Target, the antitoxin YezG from Jeotgalicoccus: MGLFDFLKPEEDNNEADDKTQESYSELSTGLDDFPNPSWGQVESAVRDVIEAEDSFATLGFYNRNLEVDSLQCIKFENGYTIEALPARKSEEFGKIYHLDGLSYEETIKYFEEFYETQEISGYKNFSEDSL

Starting binder, a nanobody: QVQLQESGGGLVQPGGSLRLSCAASGFTFSRYDMYWVRQAPEKGLEWVSTIKRFSGEKYYKDSVKGRFTVSRDNAKNTLYLQMNSLKPEDAAQYYCARRNYSRPGFYYRGQGTQVTVSS

The target site spans strands and loops, mixing acidic residues (Glu26, Asp33, Glu53, Glu83) with a hydrophobic patch (Leu85, Phe93, Ile96, Leu131). Numbering runs sequentially along each chain rather than by an antibody scheme. All structures and outcomes here are computed predictions, and binding has not been measured.

Each variant is built on and compared with the current lead, initially the starting nanobody.

## Variant 1

In the binder's CDR3 loop, Tyr101 rests against target Phe56 and Gln72. What does leucine in place of Tyr101 do?

Result: The variant ranks far worse, and no reliable complex is predicted. Leucine probably cannot reproduce the ring's broad, flat contact.

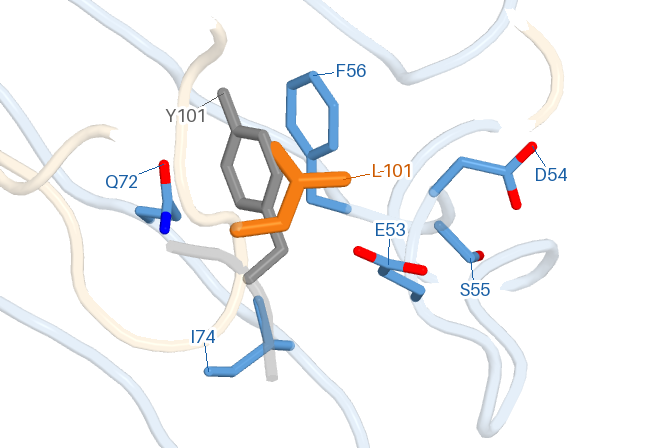
Leucine (orange) in place of Tyr101 (gray), with target residues including Phe56 and Gln72 in blue. Dashes in these pictures mark polar contacts in a single prediction; the discussion ignores those that don't recur across predictions.

## Variant 2

Tyr59 in CDR2 touches and hydrogen-bonds to target Tyr24, while the backbone of Gly105 in CDR3 hydrogen-bonds to target Glu83. How does histidine in place of each fare?

Result: Far worse, with no dependable placement of the binder. Either substitution could be responsible.

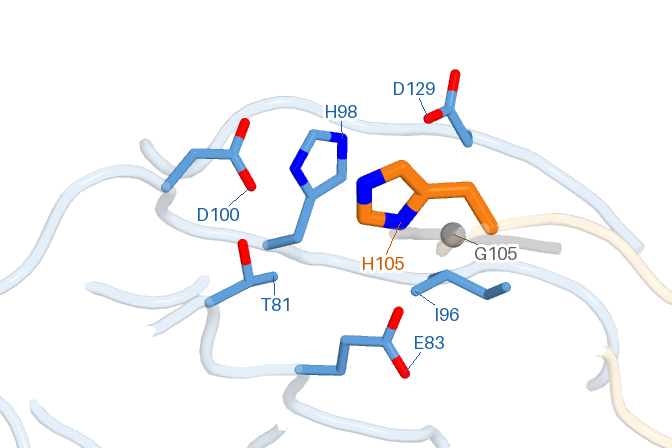
Histidine in place of Gly105, near target Glu83, Ile96 and His98.

## Variant 3

Ser102 in CDR3 hydrogen-bonds to target Glu53. What follows from threonine in place of Ser102?

Result: The ranking is about the same, and serine stays. Threonine lies against Glu53 without the hydrogen bond, perhaps trading one modest contact for another.

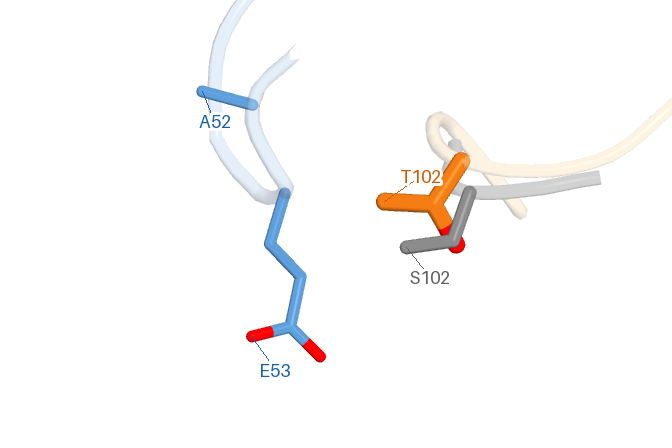
Threonine in place of Ser102, beside target Ala52 and Glu53.

## Variant 4

Tyr107 in CDR3 lies on target Ile96 and Leu131. How does isoleucine in place of Tyr107 compare?

Result: It ranks far worse and yields no trustworthy complex. Hydrophobicity alone seems insufficient here, as a short, branched side chain lacks the ring's reach.

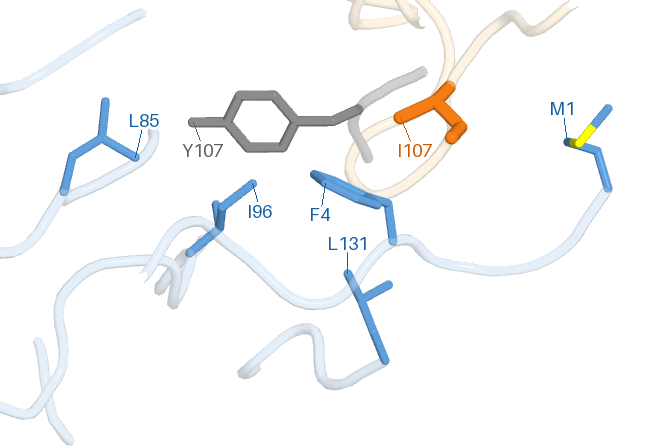
Isoleucine in place of Tyr107, with target Leu85, Ile96 and Leu131.

## Variant 5

Arg103 in CDR3 grazes target Ile74, Phe76 and Glu83, and binder Tyr107 meets target Ile96 and Leu131. What happens with glutamate in place of Arg103 and phenylalanine in place of Tyr107?

Result: The pair ranks far worse, leaving the binder's position uncertain. Reversing a charge near Glu83 could be costly, as could losing the tyrosine hydroxyl, but the effects cannot be separated.

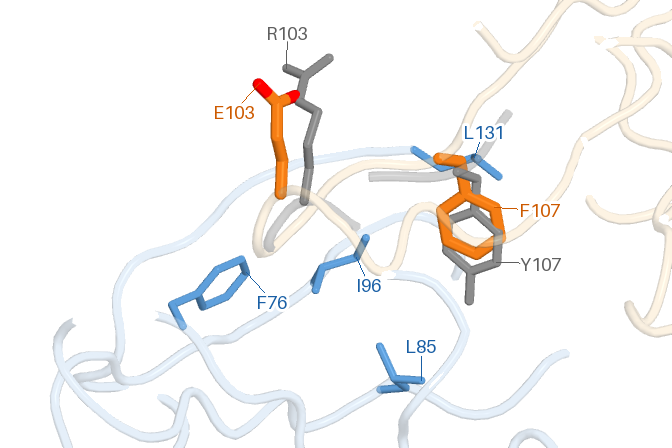
Glutamate in place of Arg103 and phenylalanine in place of Tyr107, with target Phe76, Ile96 and Leu131.

## Variant 6

What about tyrosine in place of Arg103 alone, given the arginine's light contact with target Ile74, Phe76 and Glu83?

Result: This ranks far worse, without a reliable docking arrangement. Such faint contacts do not explain the drop, though arginine's positive charge may suit the acidic surface.

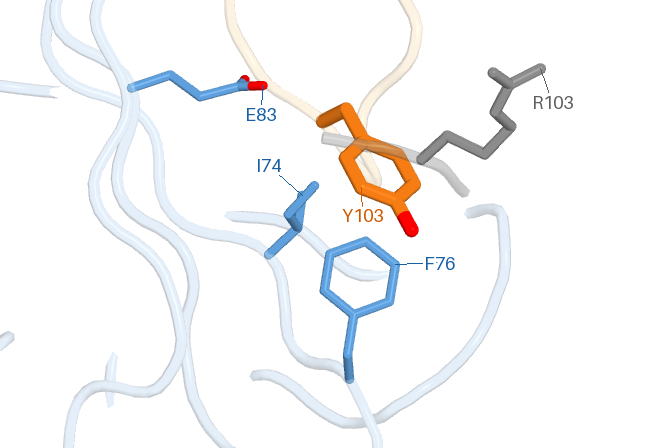
Tyrosine in place of Arg103, overlaid on the current lead's pose near target Ile74, Phe76 and Glu83.

## Variant 7

Arg31 in CDR1 hydrogen-bonds to the backbone of target Gly30. Where does tyrosine in place of Arg31 rank?

Result: Far worse than the current lead, and the prediction settles on no convincing complex. A rigid, neutral ring may miss the backbone bond and forgo attraction to nearby target acids.

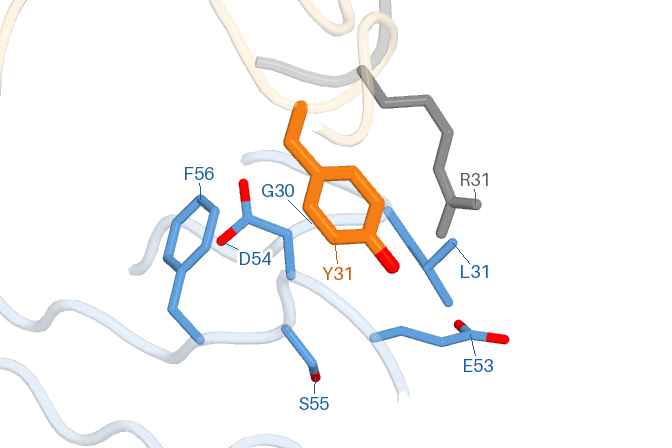
Tyrosine in place of Arg31, near target Gly30, Glu53 and Asp54.

## Variant 8

Binder Ser102 still hydrogen-bonds to target Glu53. What is the effect of arginine in place of Ser102?

Result: The design ranks worse. Arginine presses against target Ala52 and Glu53 but forms no salt bridge. Binder Arg31 and Tyr59 lose their hydrogen bonds, and binder Lys65 its salt bridge to target Asp18, suggesting that the added bulk disturbs the wider fit.

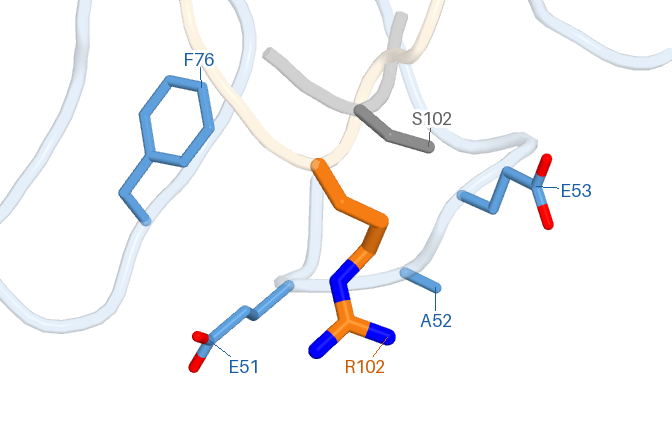
Arginine in place of Ser102, beside target Ala52 and Glu53.

## Variant 9

Arg53 in CDR2 hydrogen-bonds to the target backbone at Thr29 and Asp32 and forms a salt bridge with target Asp33; binder Ser102 bonds to target Glu53. How do tyrosine in place of Arg53 and phenylalanine in place of Ser102 fare?

Result: Together they rank far worse, and no credible binding mode emerges. Losing arginine's polar network is a plausible cause, but phenylalanine's bulk may also matter.

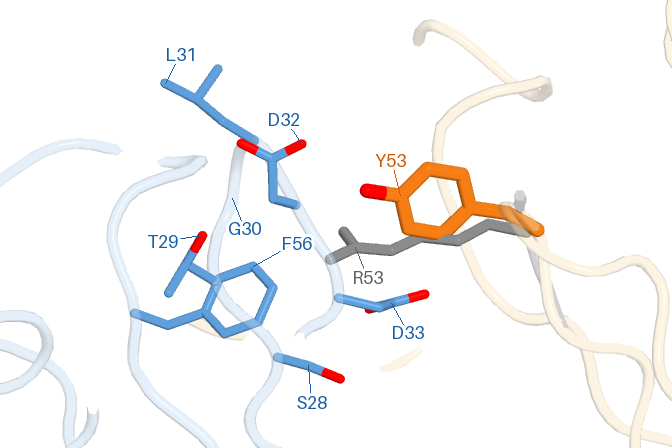
Tyrosine in place of Arg53, overlaid on the current lead's pose near target Thr29, Asp32 and Asp33.

## Variant 10

Binder Gly105 hydrogen-bonds through its backbone to target Glu83. What does leucine in place of Gly105 do?

Result: It ranks worse. Leucine reaches target His98, but the backbone bond disappears, the binder shifts, and its Tyr59 no longer rests on target Tyr24. There seems to be little room for a side chain.

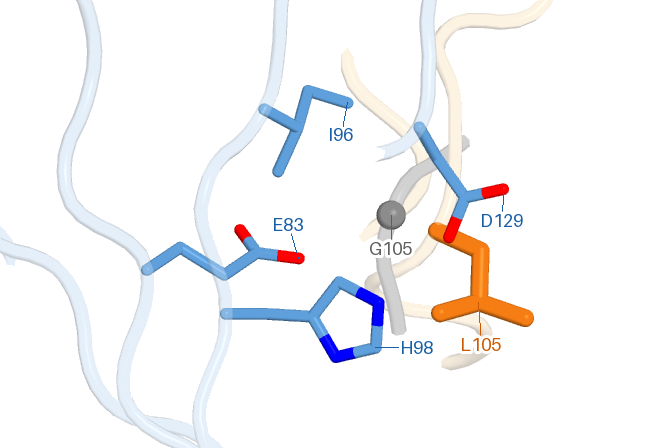
Leucine in place of Gly105, near target Glu83 and His98.

## Variant 11

Binder Tyr107 contacts target Ile96 and Leu131. How does tryptophan in place of Tyr107 compare?

Result: This variant ranks better and becomes the current lead. Tryptophan keeps those contacts and adds target Phe93, while binder Trp47 gains contact with target Lys89. The larger ring system probably covers the hydrophobic patch more fully.

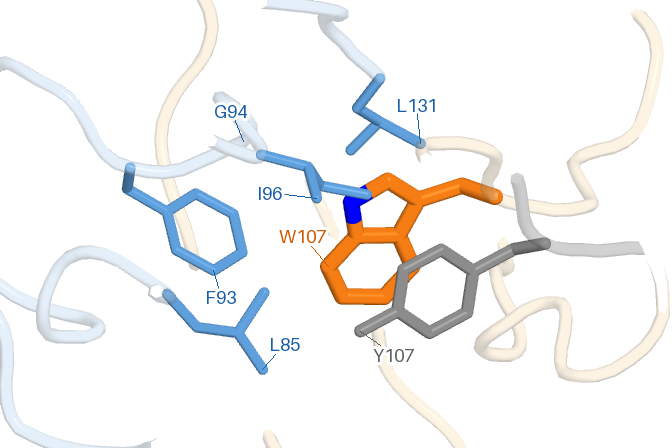
Tryptophan in place of Tyr107, with target Phe93, Ile96 and Leu131.

## Variant 12

The binder's own Asp33, in CDR1, and Asn100, in CDR3, make no consistent target contact. What comes of glutamate in place of Asp33 and serine in place of Asn100?

Result: The pair ranks better, and both substitutions join the current lead. Glu33 still has no lasting contact, and Ser100 only brushes target Gln72 and Glu83. The binder shifts: its Tyr35 meets target Arg88 and Phe93, and its Phe54 meets target Asp33, which loses a salt bridge to binder Lys52. The gain may come from this reseating, and neither substitution can be credited alone.

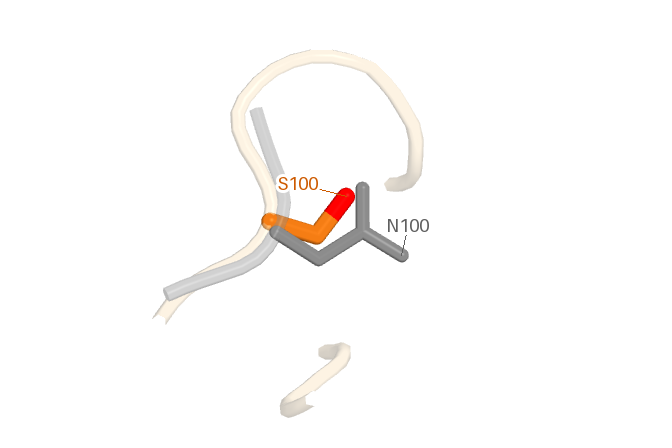
Serine in place of Asn100, with no target residue close enough to draw.

## Variant 13

Binder Trp107 now touches target Phe93, Gly94, Ile96 and Leu131 and hydrogen-bonds to the Gly94 backbone. What happens with phenylalanine in place of Trp107?

Result: The ranking is far worse. Phenylalanine retains only Ile96 and Leu131, and binder Tyr35 and Tyr59 also lose contacts. Tryptophan's size and its ring NH, a hydrogen-bond donor, both probably matter.

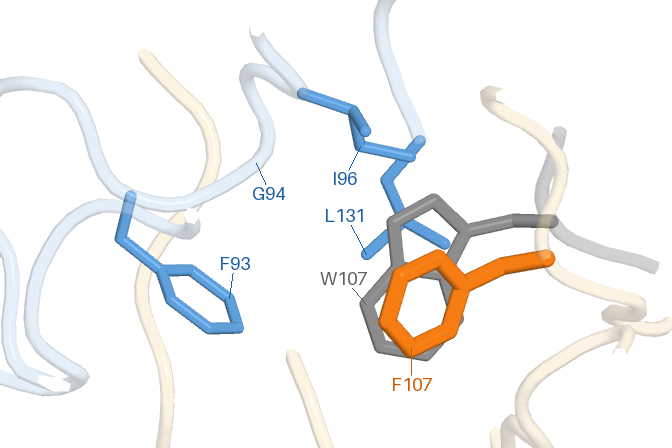
Phenylalanine in place of Trp107, with target Phe93, Gly94, Ile96 and Leu131.

## Variant 14

Arg99 in CDR3, paired with target Glu83 in the starting design, lies against target Leu85 in the current lead. How does leucine in place of Arg99 fare?

Result: It ranks better and is carried forward. Leucine contacts target Ile96. With the salt bridge already absent, a nonpolar side chain probably suits this hydrophobic spot better than a charged one.

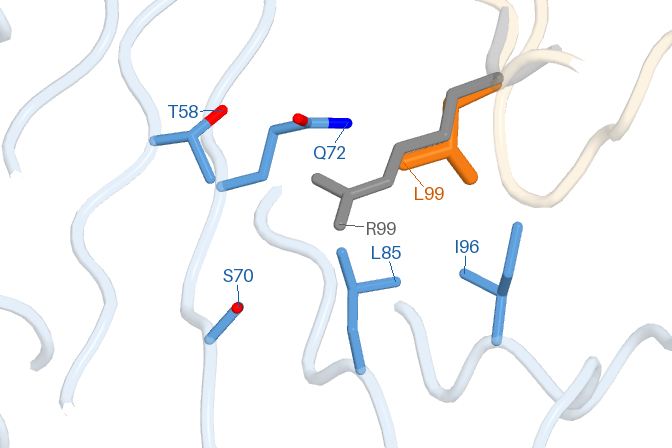
Leucine in place of Arg99, near target Leu85 and Ile96.

## Variant 15

Binder Ser102 now only skims target Glu53 and Phe76. What does arginine in place of Ser102 do in this setting?

Result: Again it ranks worse. Arginine touches target Ala52 and Glu53 and hydrogen-bonds to the target backbone at Ala52 and Lys75. These added contacts do not explain the decline, though confining a long, flexible side chain may be costly.

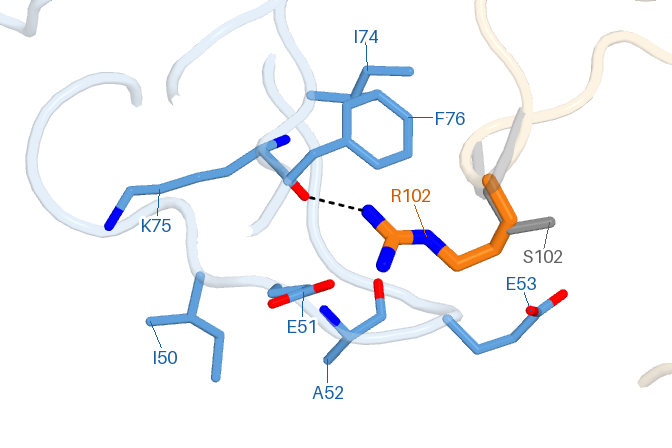
Arginine in place of Ser102, with target Ala52, Glu53 and Lys75.

## Variant 16

Glu57 in CDR2 has no stable target contact, and binder Leu99 touches target Ile96. What follows from aspartate in place of Glu57 and isoleucine in place of Leu99?

Result: The variant ranks about level, so neither is kept. Asp57 forms a salt bridge with target Lys19, and Ile99 leans on target Leu85. These conservative substitutions may each be neutral or may offset one another.

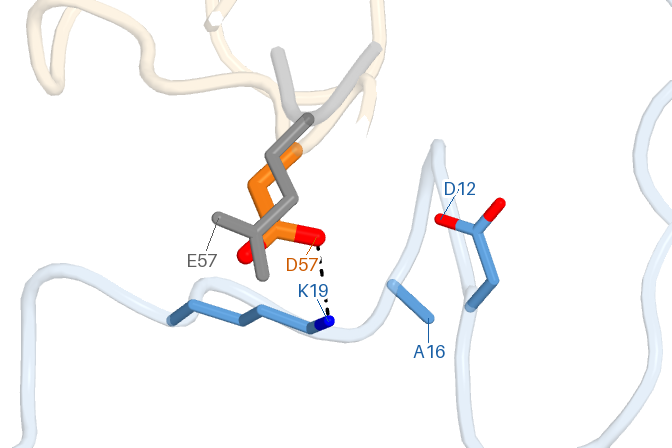
Aspartate in place of Glu57, near target Asp12, Ala16 and Lys19.

## Variant 17

Phe54 in CDR2 lies along target Leu31, Asp32 and Asp33, while Phe106 in CDR3 grazes target Glu83 and Ile96. How do leucine in place of Phe54 and threonine in place of Phe106 compare?

Result: The ranking is essentially unchanged, and the current lead stands. Leu54 only brushes Leu31 and Asp32, Thr106 keeps the same light contacts, and binder Pro104 gains contact with target Asp100. Neither ring appears essential, at least in this combination.

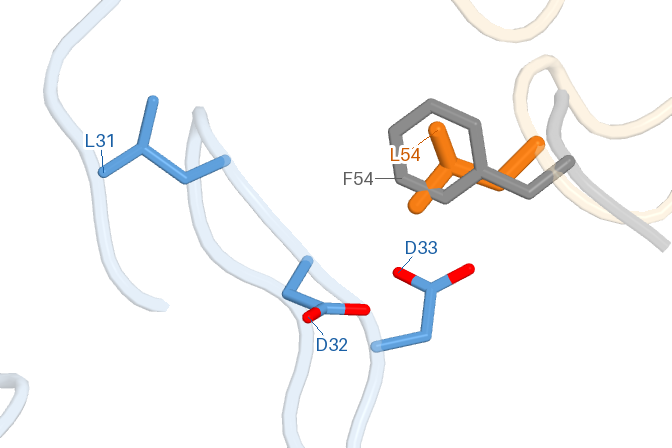
Leucine in place of Phe54, beside target Leu31, Asp32 and Asp33.

## Variant 18

Binder Gly105 retains its backbone hydrogen bond to target Glu83. What is the effect of threonine in place of Gly105?

Result: The design ranks far worse. Threonine hydrogen-bonds to Glu83 and touches target Ile96, but binder Leu99 loses Ile96, and target Phe76 trades contact with binder Pro104 for Arg103. As with leucine, a side chain here seems to unsettle the loop.

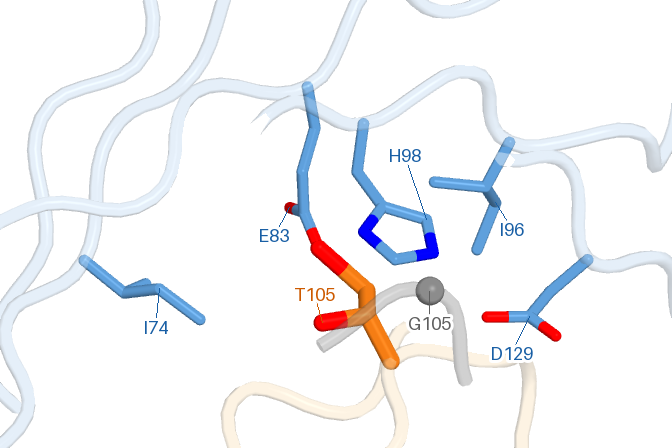
Threonine in place of Gly105, near target Glu83, Ile96 and His98.

## What the predictions favor

The best design ranks far better than the start and has a confidently predicted interface. It carries glutamate in place of Asp33, leucine in place of Arg99, serine in place of Asn100 and tryptophan in place of Tyr107.

Final binder: QVQLQESGGGLVQPGGSLRLSCAASGFTFSRYEMYWVRQAPEKGLEWVSTIKRFSGEKYYKDSVKGRFTVSRDNAKNTLYLQMNSLKPEDAAQYYCARLSYSRPGFWYRGQGTQVTVSS

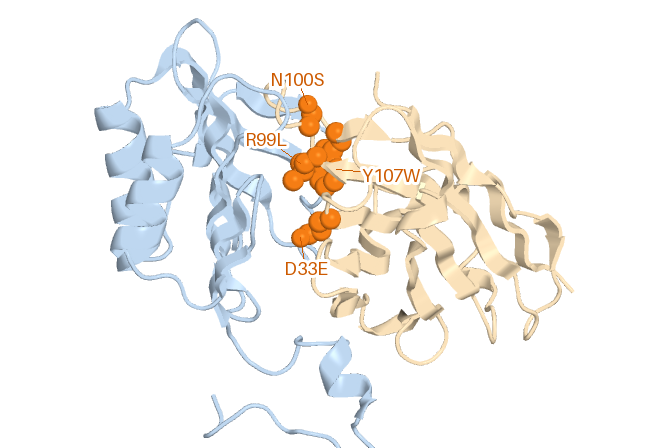
The final complex, with the target pale blue, the binder pale orange and the substituted side chains as orange spheres.

The predictions favor broad coverage of the target's hydrophobic patch. Binder position 107 does best with tryptophan, a large aromatic that can also bond to the target backbone. Position 99 suits an aliphatic residue once its salt bridge is gone, and binder Tyr35, Val37, Leu45 and Trp47 gather around target Phe93.

Elsewhere in CDR3, they favor tyrosine at 101, a small hydroxyl-bearing residue at 102, arginine at 103 and glycine at 105. Toward the target's acidic surface, the best design keeps Arg31, Lys52 and Arg53, with the latter two modelled in salt bridges to target Glu26 and Asp33. Binder positions 54, 57 and 106 appear more tolerant, though each is changed only as part of a pair.

The substitutions to avoid are smaller side chains at 101 or 107, bulk at 102 or 105, and tyrosine in place of Arg31 or Arg103. At 102 and 105, larger residues rank worse even when they add modelled contacts.